# Side-chain preferences of a nanobody at a helical site on a recombinase

A surface that mixes exposed hydrocarbon with charged side chains poses two problems: a binder must cover the nonpolar groups closely, and it must leave nearby charges either paired or solvated. The target here, a recombinase from Pseudomonadota (possibly a single domain of it), presented such a surface across its helices and adjoining loops. None of these nanobodies was made or assayed, and all structures and binding effects are computational predictions.

Target sequence: MGGVPPLGYDVDNRLLVINETEAAVVRRIFEEMLTIGSPTQIAAKLTAEGVTTKAWTTQEGQTRSGTRIDKKYLHKLLRNRIYLGELSHKGNWFSGAHSAIIDMAL

Starting nanobody (VHH) sequence: QVQLVESGGGLVQAGGSLRLSCAASGFTDDIDYAAWYRQAPGKEREWVAAIVTELGITRYADSVKGRFTISRDNAKNTVYLQMNSLKPEDTAVYYCNVNDLSDDDDDDDYWGQGTQVTVSA

Folding the sequences together gives this model.
């Protein structure tokens, strides 16, 4: 895994581990999408609260800020089966070793 | 050009069942979100159930939990609401609501014309 891990996860020993602060944001996004149903309202609300995509530090020690969570970002997040504990390989989804953040039944 | 067509409403006795359908057409990609709302005479429109379509995650209003089931077909262009153990208080016009987050930002909120459900005592 050469890139920044998805919002809600960090990398530890080549495995995805839950970042609980970010996971709370991910769970909130799914719950609000299910109950409010307005991606425009959700994006505006997150922006007003200063909630962003993942920030990270490069290997050289430079900090990269997150960006605004917009409708395009929500589209990708809501389709990402990594949150169910799956990993993508060659266009297919498989069970991963990591913990799910979102439970399908709830 | 997006169209949503609800069907399956009607008159049913309490304890009965109905299955509502929402056929979506004109979307360039699969829809991201679908929901059912209802509006009884003299009341505000209320949320009933929703599904995040790709992951299949569902939620229900407390008043319908255990009685109603939201689902979609494998072709991803029709959303259903299976309504069991119907009560007179379920009487309302039922509306389908969908969002397609993959399009341009101007209009992400689509509604059907509604289908009447009447539950007699």
């Amino acid at each position: 895994m050469g890139g920044v891990p998805p919002l809600g996860y960090d990398v530890d020993n080549r495995l995805l581990v839950i970042n609980e602060t970010e996971a709370a944001v991910v769970r909130r996004i799914f719950e609000e999408m299910l109950t409010i149903g307005s991606p425009t309202q959700i994006a505006a609300k997150l922006t007003a609260e200063g909630v962003t995509t993942k920030a990270w530090t490069t290997q050289e020690g430079q900090t990269r800020s997150g960006t605004r969570i917009d409708k395009k970002y929500l589209h990708k997040l809501l389709r990402n089966r990594i949150y169910l504990g799956e990993l993508s390989h060659k266009g297919n989804w498989f069970s991963g070793a990591h913990s799910a953040i979102i439970d399908m039944a709830l | 050009q997006v169209q949503l067509v609800e069907s399956g409403g009607g008159l049913v006795q309490a304890g009965g069942s109905l299955r509502l359908s929402c056929a979506a057409s004109g979307f360039t990609d699969d829809i991201d979100y679908a929901a059912w709302y209802r509006q009884a005479p003299g009341k505000e429109r209320e949320w009933v159930a929703a599904i995040v379509t790709e992951l299949g995650i569902t939620r229900y209003a407390d008043s319908v939990k255990g009685r109603f089931t939201i689902s979609r077909d494998n072709a991803k262009n029709t959303v259903y609401l299976q309504m069991n153990s119907l009560k007179p208080e379920d009487t309302a016009v039922y509306y389908c609501n969908v969002n397609d987050l993959s399009d341009d930002d101007d209009d992400d909120d689509y509604w059907g014309q509604g289908t009447q459900v009447t539950v007699s005592a």

Residues are numbered sequentially along each chain, rather than by an antibody scheme. All mutations were in the binder. Each variant was built on, and compared with, the incumbent, the best design up to that point.

## CDR2 and the helix bearing target Leu34

For the Ala50→Tyr + Asp105→Tyr variant, binding to the target probably deteriorated sharply. In the starting design, Ala50 of CDR2 rested against target Leu34, while Asp105 of CDR3 only grazed target Lys71. The variant gave no reliable bound structure. An aromatic ring may have been too large for the space occupied by the alanine methyl, although the two mutations were not separated.

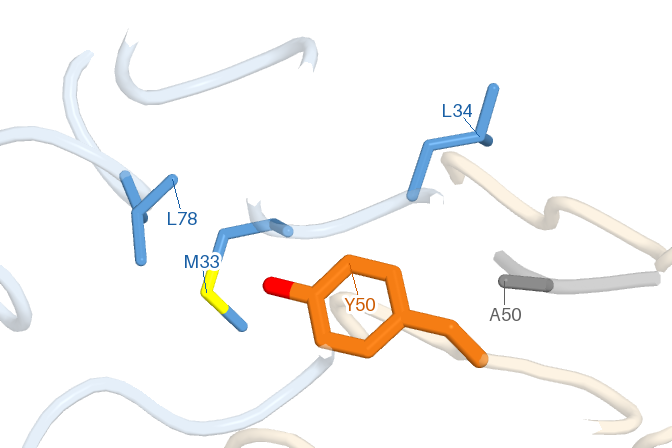
Ala50→Tyr beside target Met33, Leu34 and Leu78, with the old side chain gray, the new one orange and target residues blue. The close-ups each come from a single predicted structure, whose polar contacts are dashed; the text counts only contacts that most of the models share.

Predicted binding after Thr58→Met + Arg59→Pro deteriorated. Arg59 in CDR2 had formed a salt bridge with target Glu31 and a hydrogen bond to the backbone of target Leu106. Proline could supply neither and lay against target Leu34 and Gly37, while Met58 found no stable contact. The binder shifted, and its Tyr33 left target Met33 and Leu34. Losing the polar attachments at position 59 plausibly contributed.

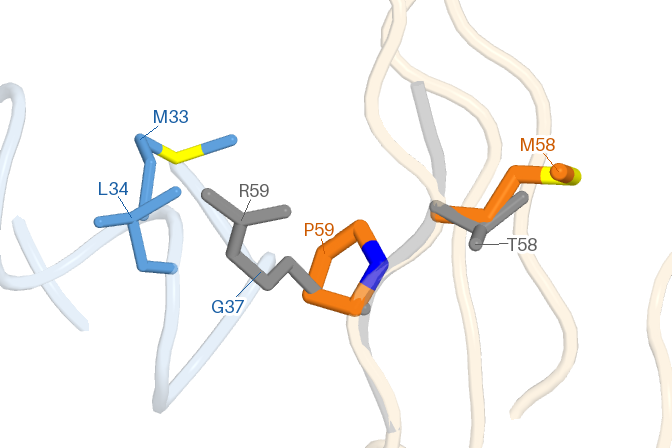
Thr58→Met + Arg59→Pro near target Met33, Leu34 and Gly37, with the old binder laid onto the new pose.

Variant Asp30→Lys + Val52→Ile + Asn99→Tyr had higher predicted affinity and became the incumbent. The extra carbon of Ile52 in CDR2 reached target Met33 while preserving contact with Phe30, Leu34 and Leu78, suggesting a fuller fit to this nonpolar patch. In CDR1, Lys30 kept the backbone hydrogen bond to target Arg79 and also lay against it, and Asp29 replaced the binder's Glu54 in a salt bridge to that arginine. Tyr99 in CDR3 exchanged a hydrogen bond for packing along target Gly37, Ser38 and Pro39. No single mutation could be credited.

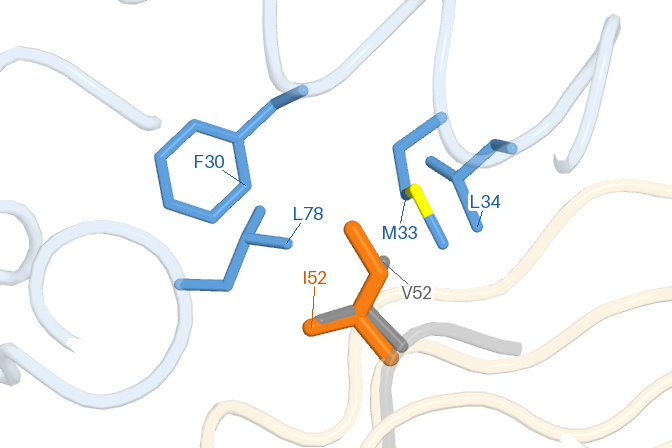
Val52→Ile among target Phe30, Met33, Leu34 and Leu78.

For the Ala50→Met + Asp107→Phe variant, modelled binding fell steeply. Met50 touched target Leu34 just as alanine had, and position 107 in CDR3 made no persistent contact with either side chain. The bridge from binder Asp29 to target Arg79 disappeared, but the contacts hardly explained so large a decline. Both enlargements of Ala50 had now accompanied large losses, consistent with limited room there.

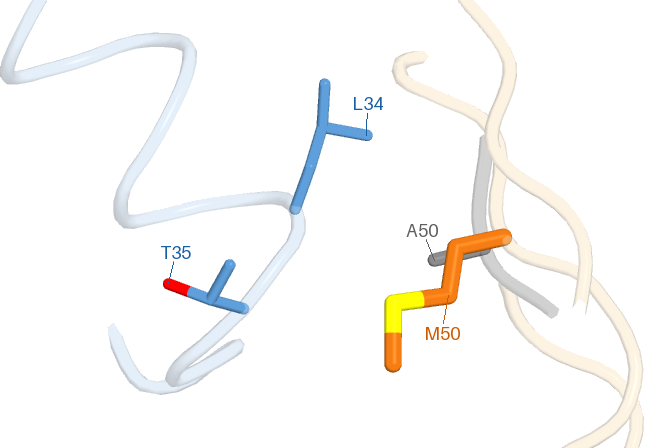
Ala50→Met beside target Leu34 and Thr35.

## The nonpolar patch at target Phe30 and its charged rim

Computed binding after Lys30→Asp + Ile57→Val remained comparable, and the incumbent was retained. Val57 in CDR2 met the same target residues as isoleucine: Phe30, Ile102 and Met104. Asp30 kept the hydrogen bond to target Arg79, which used the binder's backbone and so needed no particular side chain. That arginine lost its bridge to binder Asp29 but regained one to Glu54, a possible compensation.

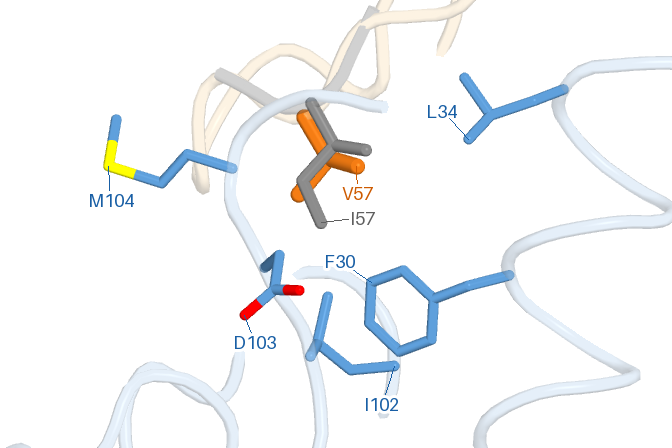
Ile57→Val beside target Phe30, Leu34, Ile102, Asp103 and Met104.

Variant Lys30→Thr + Tyr33→Ile + Leu55→Glu had much lower predicted affinity. In CDR1, Thr30 scarcely reached target Arg79, and Ile33 kept target Met33 but gave up the tyrosine's contacts with Leu34 and Gly37. Glu55 in CDR2 hydrogen-bonded to the backbone of target Asn80 and Arg81, but lost leucine's contact with Phe30. The new bonds presumably could not repay the lost packing and the cost of stripping water from a carboxylate.

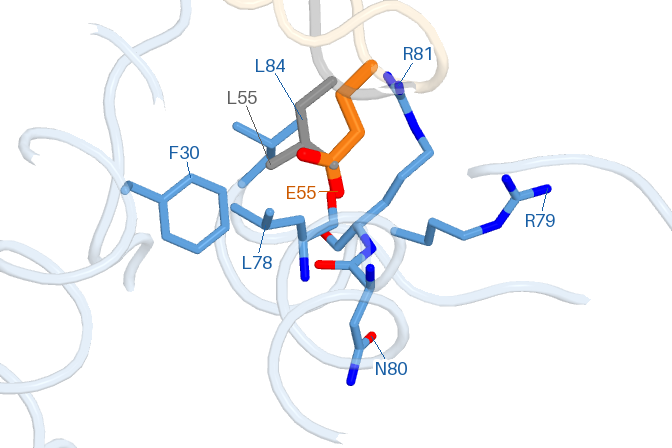
Leu55→Glu near target Phe30, Arg79, Asn80, Arg81 and Leu84.

For the Leu55→Val + Tyr99→Ser variant, binding probably persisted unchanged, so the incumbent stood. Val55 no longer reached target Arg79 or Arg81 but still met Phe30 and Leu84, suggesting that these nonpolar partners mattered more. Ser99 only brushed target Gly37, so the tyrosine's broader packing appeared dispensable.

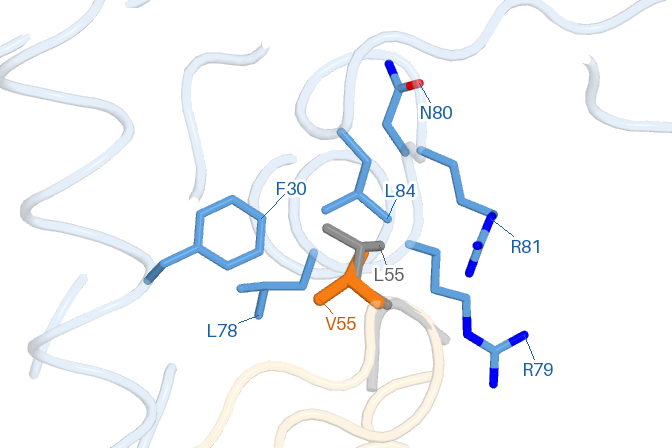
Leu55→Val near target Phe30, Arg79, Arg81 and Leu84.

Predicted binding after Ile52→Val + Arg59→Glu deteriorated markedly. Val52 gave up target Met33. Glu59 still touched target Leu34 but lost Thr35 and the salt bridge to Glu31, placing a negative charge where that acid had previously met a positive one. Valine had been accommodated in the starting design, so the charge reversal seemed the likelier cause.

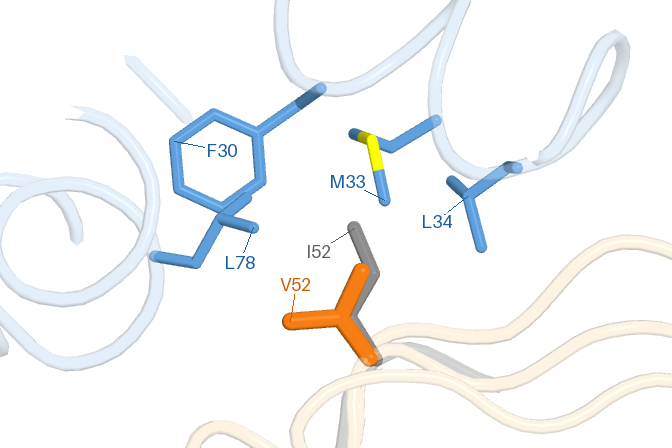
Ile52→Val among target Phe30, Met33, Leu34 and Leu78.

Variant Glu54→Leu + Ile57→Pro had similar predicted affinity and was not carried forward. Leu54 in CDR2 stayed against target Arg79 but lost its contacts with Arg81, including a backbone hydrogen bond. Pro57 retained target Phe30 and Ile102 while releasing Met104, and binder Leu55 gained target Leu78 and Asn80. Position 54 apparently did not need an acid, despite the nearby arginines.

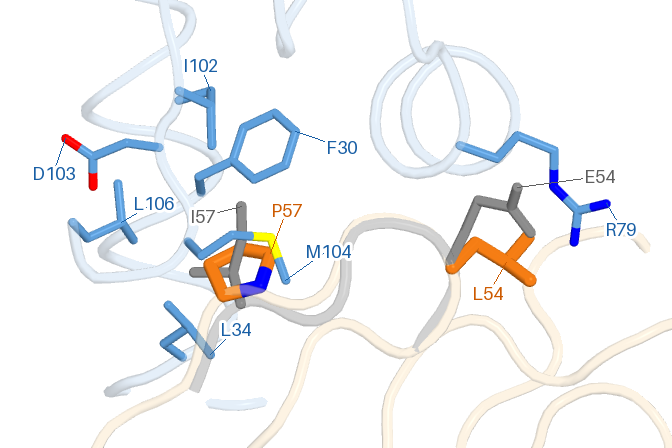
Glu54→Leu + Ile57→Pro near target Phe30, Arg79, Ile102 and Met104.

## The surface from target Pro39 to Arg79 and its margins

For the Tyr99→Glu + Leu101→Asn variant, binding to the target probably deteriorated. Glu99 formed a salt bridge with target Lys71 and touched Met33 and Pro39, but left Gly37 and Ser38. Asn101, also in CDR3, kept only target His75, whereas leucine had additionally covered Pro39 and Lys71. A salt bridge near solvent often yields little, and this one may not have offset the lost nonpolar contact.

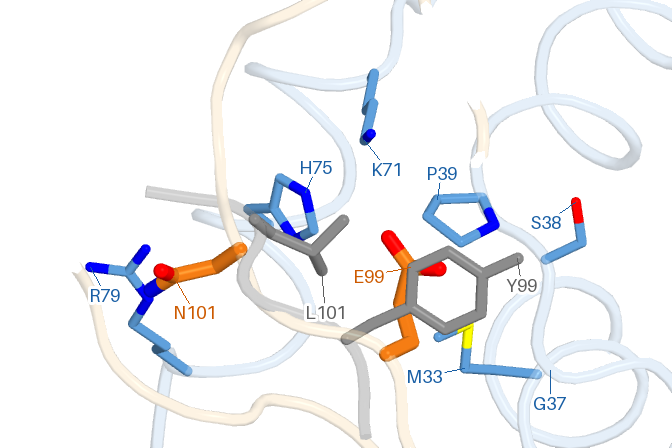
Tyr99→Glu + Leu101→Asn near target Met33, Pro39, Lys71 and His75.

Modelled binding after Asp32→Gln + Leu55→Trp deteriorated severely, and no dependable complex emerged. Asp32 in CDR1 had hydrogen-bonded to target His75 and paired with Arg79, a charge pairing unavailable to neutral glutamine. Tryptophan may also have overfilled the space that leucine occupied among target Phe30, Arg79, Arg81 and Leu84. Either change could have been responsible.

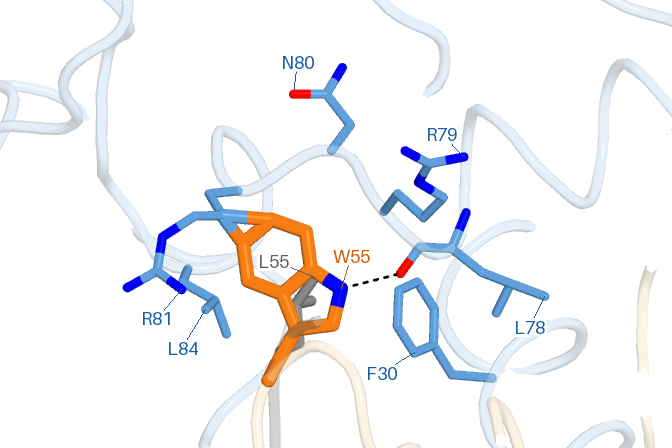
Leu55→Trp near target Phe30, Arg79, Arg81 and Leu84.

Variant Asp29→Glu + Ile57→Gly + Leu101→Glu had far lower predicted affinity. Glu29 exchanged the salt bridge to target Arg79 for a hydrogen bond to His75. Gly57, lacking a side chain, abandoned target Phe30 and Ile102. Glu101 paired with target Lys72 and kept His75 but left Pro39 and Lys71. Again, new polar contacts appeared to be poor substitutes for nonpolar packing.

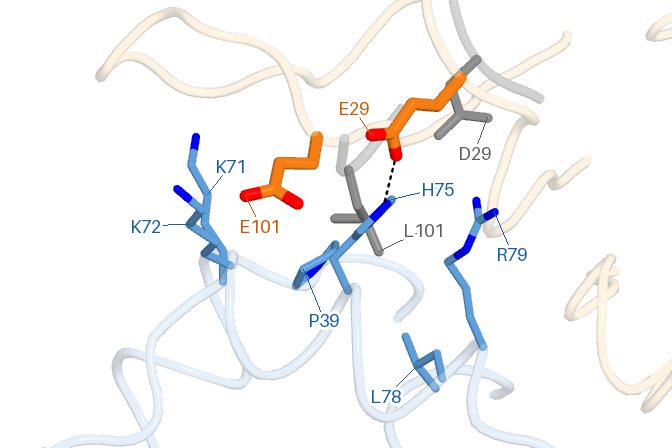
Asp29→Glu + Leu101→Glu near target Pro39, Lys71, Lys72, His75 and Arg79.

For the Ile52→Asn + Tyr99→Phe + Asp105→Glu variant, binding was expected to weaken. Asn52 hydrogen-bonded to the backbone of target Leu78 but surrendered all of isoleucine's packing. Phe99 touched target Met33 and Pro39 rather than Gly37 and Ser38, and Glu105 had no lasting partner. Because position 99 had tolerated even serine, the polar amide in the nonpolar patch was the more probable liability.

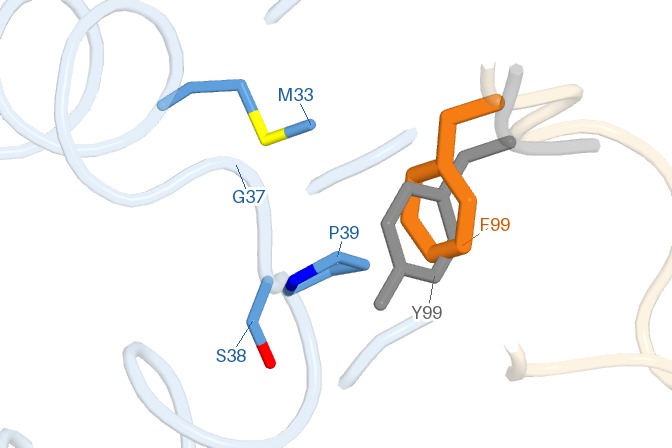
Tyr99→Phe beside target Met33, Gly37, Ser38 and Pro39.

## The target loops around Met104 and Gly37

Predicted binding after Ile57→Val + Arg59→Lys improved, and this variant became the incumbent. Lys59 preserved the salt bridge to target Glu31 and the contacts with Leu34 and Thr35. It also lay against target Leu106 and hydrogen-bonded to its backbone, as Arg59 had in the starting design but not in the outgoing incumbent. Val57 moved from target Phe30 and Met104 toward Leu106, keeping Ile102, and binder Thr58 formed backbone-to-backbone hydrogen bonds with target Met104 and Leu106. The two smaller side chains may have let the chains approach more closely.

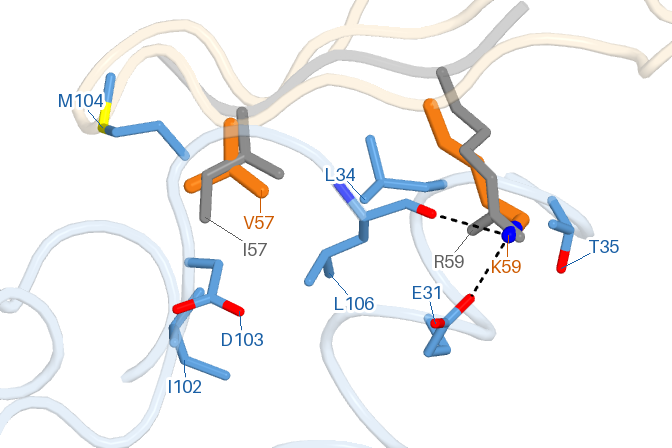
Ile57→Val + Arg59→Lys near target Glu31, Leu34, Ile102, Met104 and Leu106.

Variant Val57→Phe + Thr58→Val + Asp100→Trp had lower predicted affinity. Phe57 reached target Phe30 and Leu34 and kept Ile102, but released Leu106. The backbone pairing at position 58 vanished, as did the hydrogen bond from binder Lys59 to target Leu106. Trp100 in CDR3, like the aspartate, made no sustained contact. The bulky ring may have pushed the target loop and CDR2 apart, though Val58 could also have contributed.

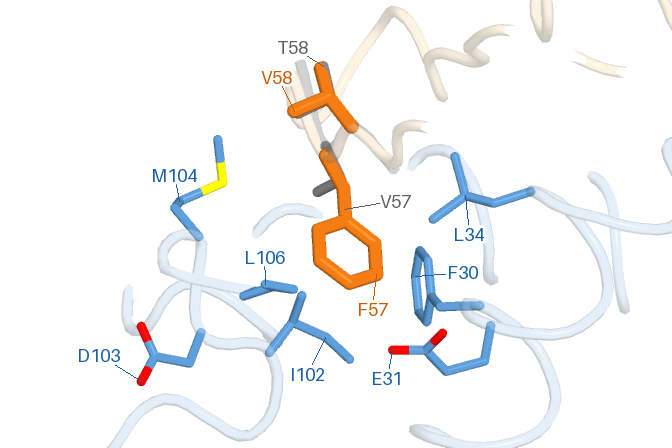
Val57→Phe + Thr58→Val near target Phe30, Leu34, Ile102, Met104 and Leu106.

For the Glu54→Ile + Tyr99→Asn variant, binding to the target probably improved, and it replaced the incumbent. Ile54 stayed against target Arg79 but lost the backbone hydrogen bond to Arg81. Asn99 traded the tyrosine's packing for its original hydrogen bond to the backbone of target Gly37. Binder Tyr33 gained a hydrogen bond to the backbone of target Leu34, while binder Leu55 and Val57 reached target Leu78 and Phe30, respectively. Framework Arg72 also no longer lay near the like charge of target Arg81. The gain may have reflected this general resettling rather than either mutation alone.

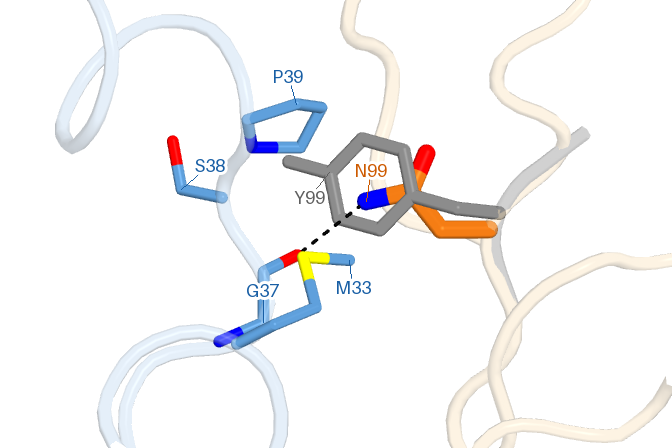
Tyr99→Asn beside target Met33, Gly37, Ser38 and Pro39.

## The assembled interface

This last incumbent was the best design overall, with a confidently modelled interface and much stronger predicted binding than the start. It carried Asp30→Lys + Val52→Ile + Glu54→Ile + Ile57→Val + Arg59→Lys, with position 99 back at asparagine.

Final sequence: QVQLVESGGGLVQAGGSLRLSCAASGFTDKIDYAAWYRQAPGKEREWVAAIITILGVTKYADSVKGRFTISRDNAKNTVYLQMNSLKPEDTAVYYCNVNDLSDDDDDDDYWGQGTQVTVSA

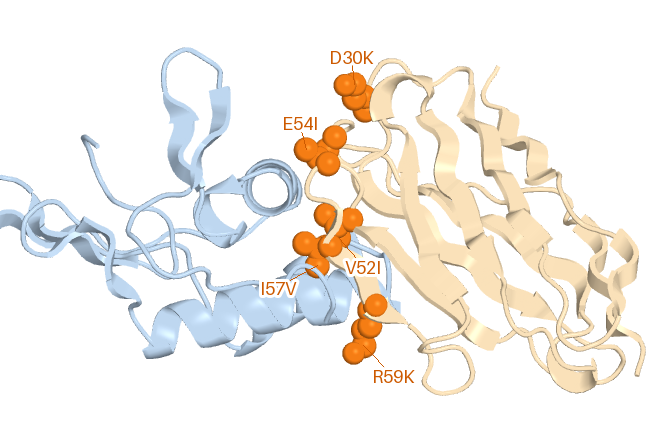
The final complex, with the target pale blue, the binder pale orange and side chains that differ from the start shown as orange spheres.

With the caveat that mutations were always assessed in groups, the predictions favored compact aliphatic side chains over the target patch formed by Phe30, Met33, Leu34, Leu78, Leu84 and Ile102. In the binder, this meant Ala50, Ile52, leucine or valine at 55, and valine at 57, where isoleucine and proline were also tolerated. Binder Tyr33 covered target Met33, Leu34 and Gly37, and Leu101 covered target Pro39 and His75.

Around this core, they favored a positive side chain at binder position 59 for target Glu31, aspartates at 29 and 32 for target Arg79 and His75, and backbone pairing between binder Thr58 and the target's Met104 loop. Binder positions 30, 54 and 99 were more permissive, with lysine, isoleucine and asparagine in the best design. The predictions argued against enlarging position 50, placing aromatic rings at 55 or 57, using glycine at 57, removing the positive charge at 59, and trading nonpolar packing at 52, 55 or 101 for polar contacts.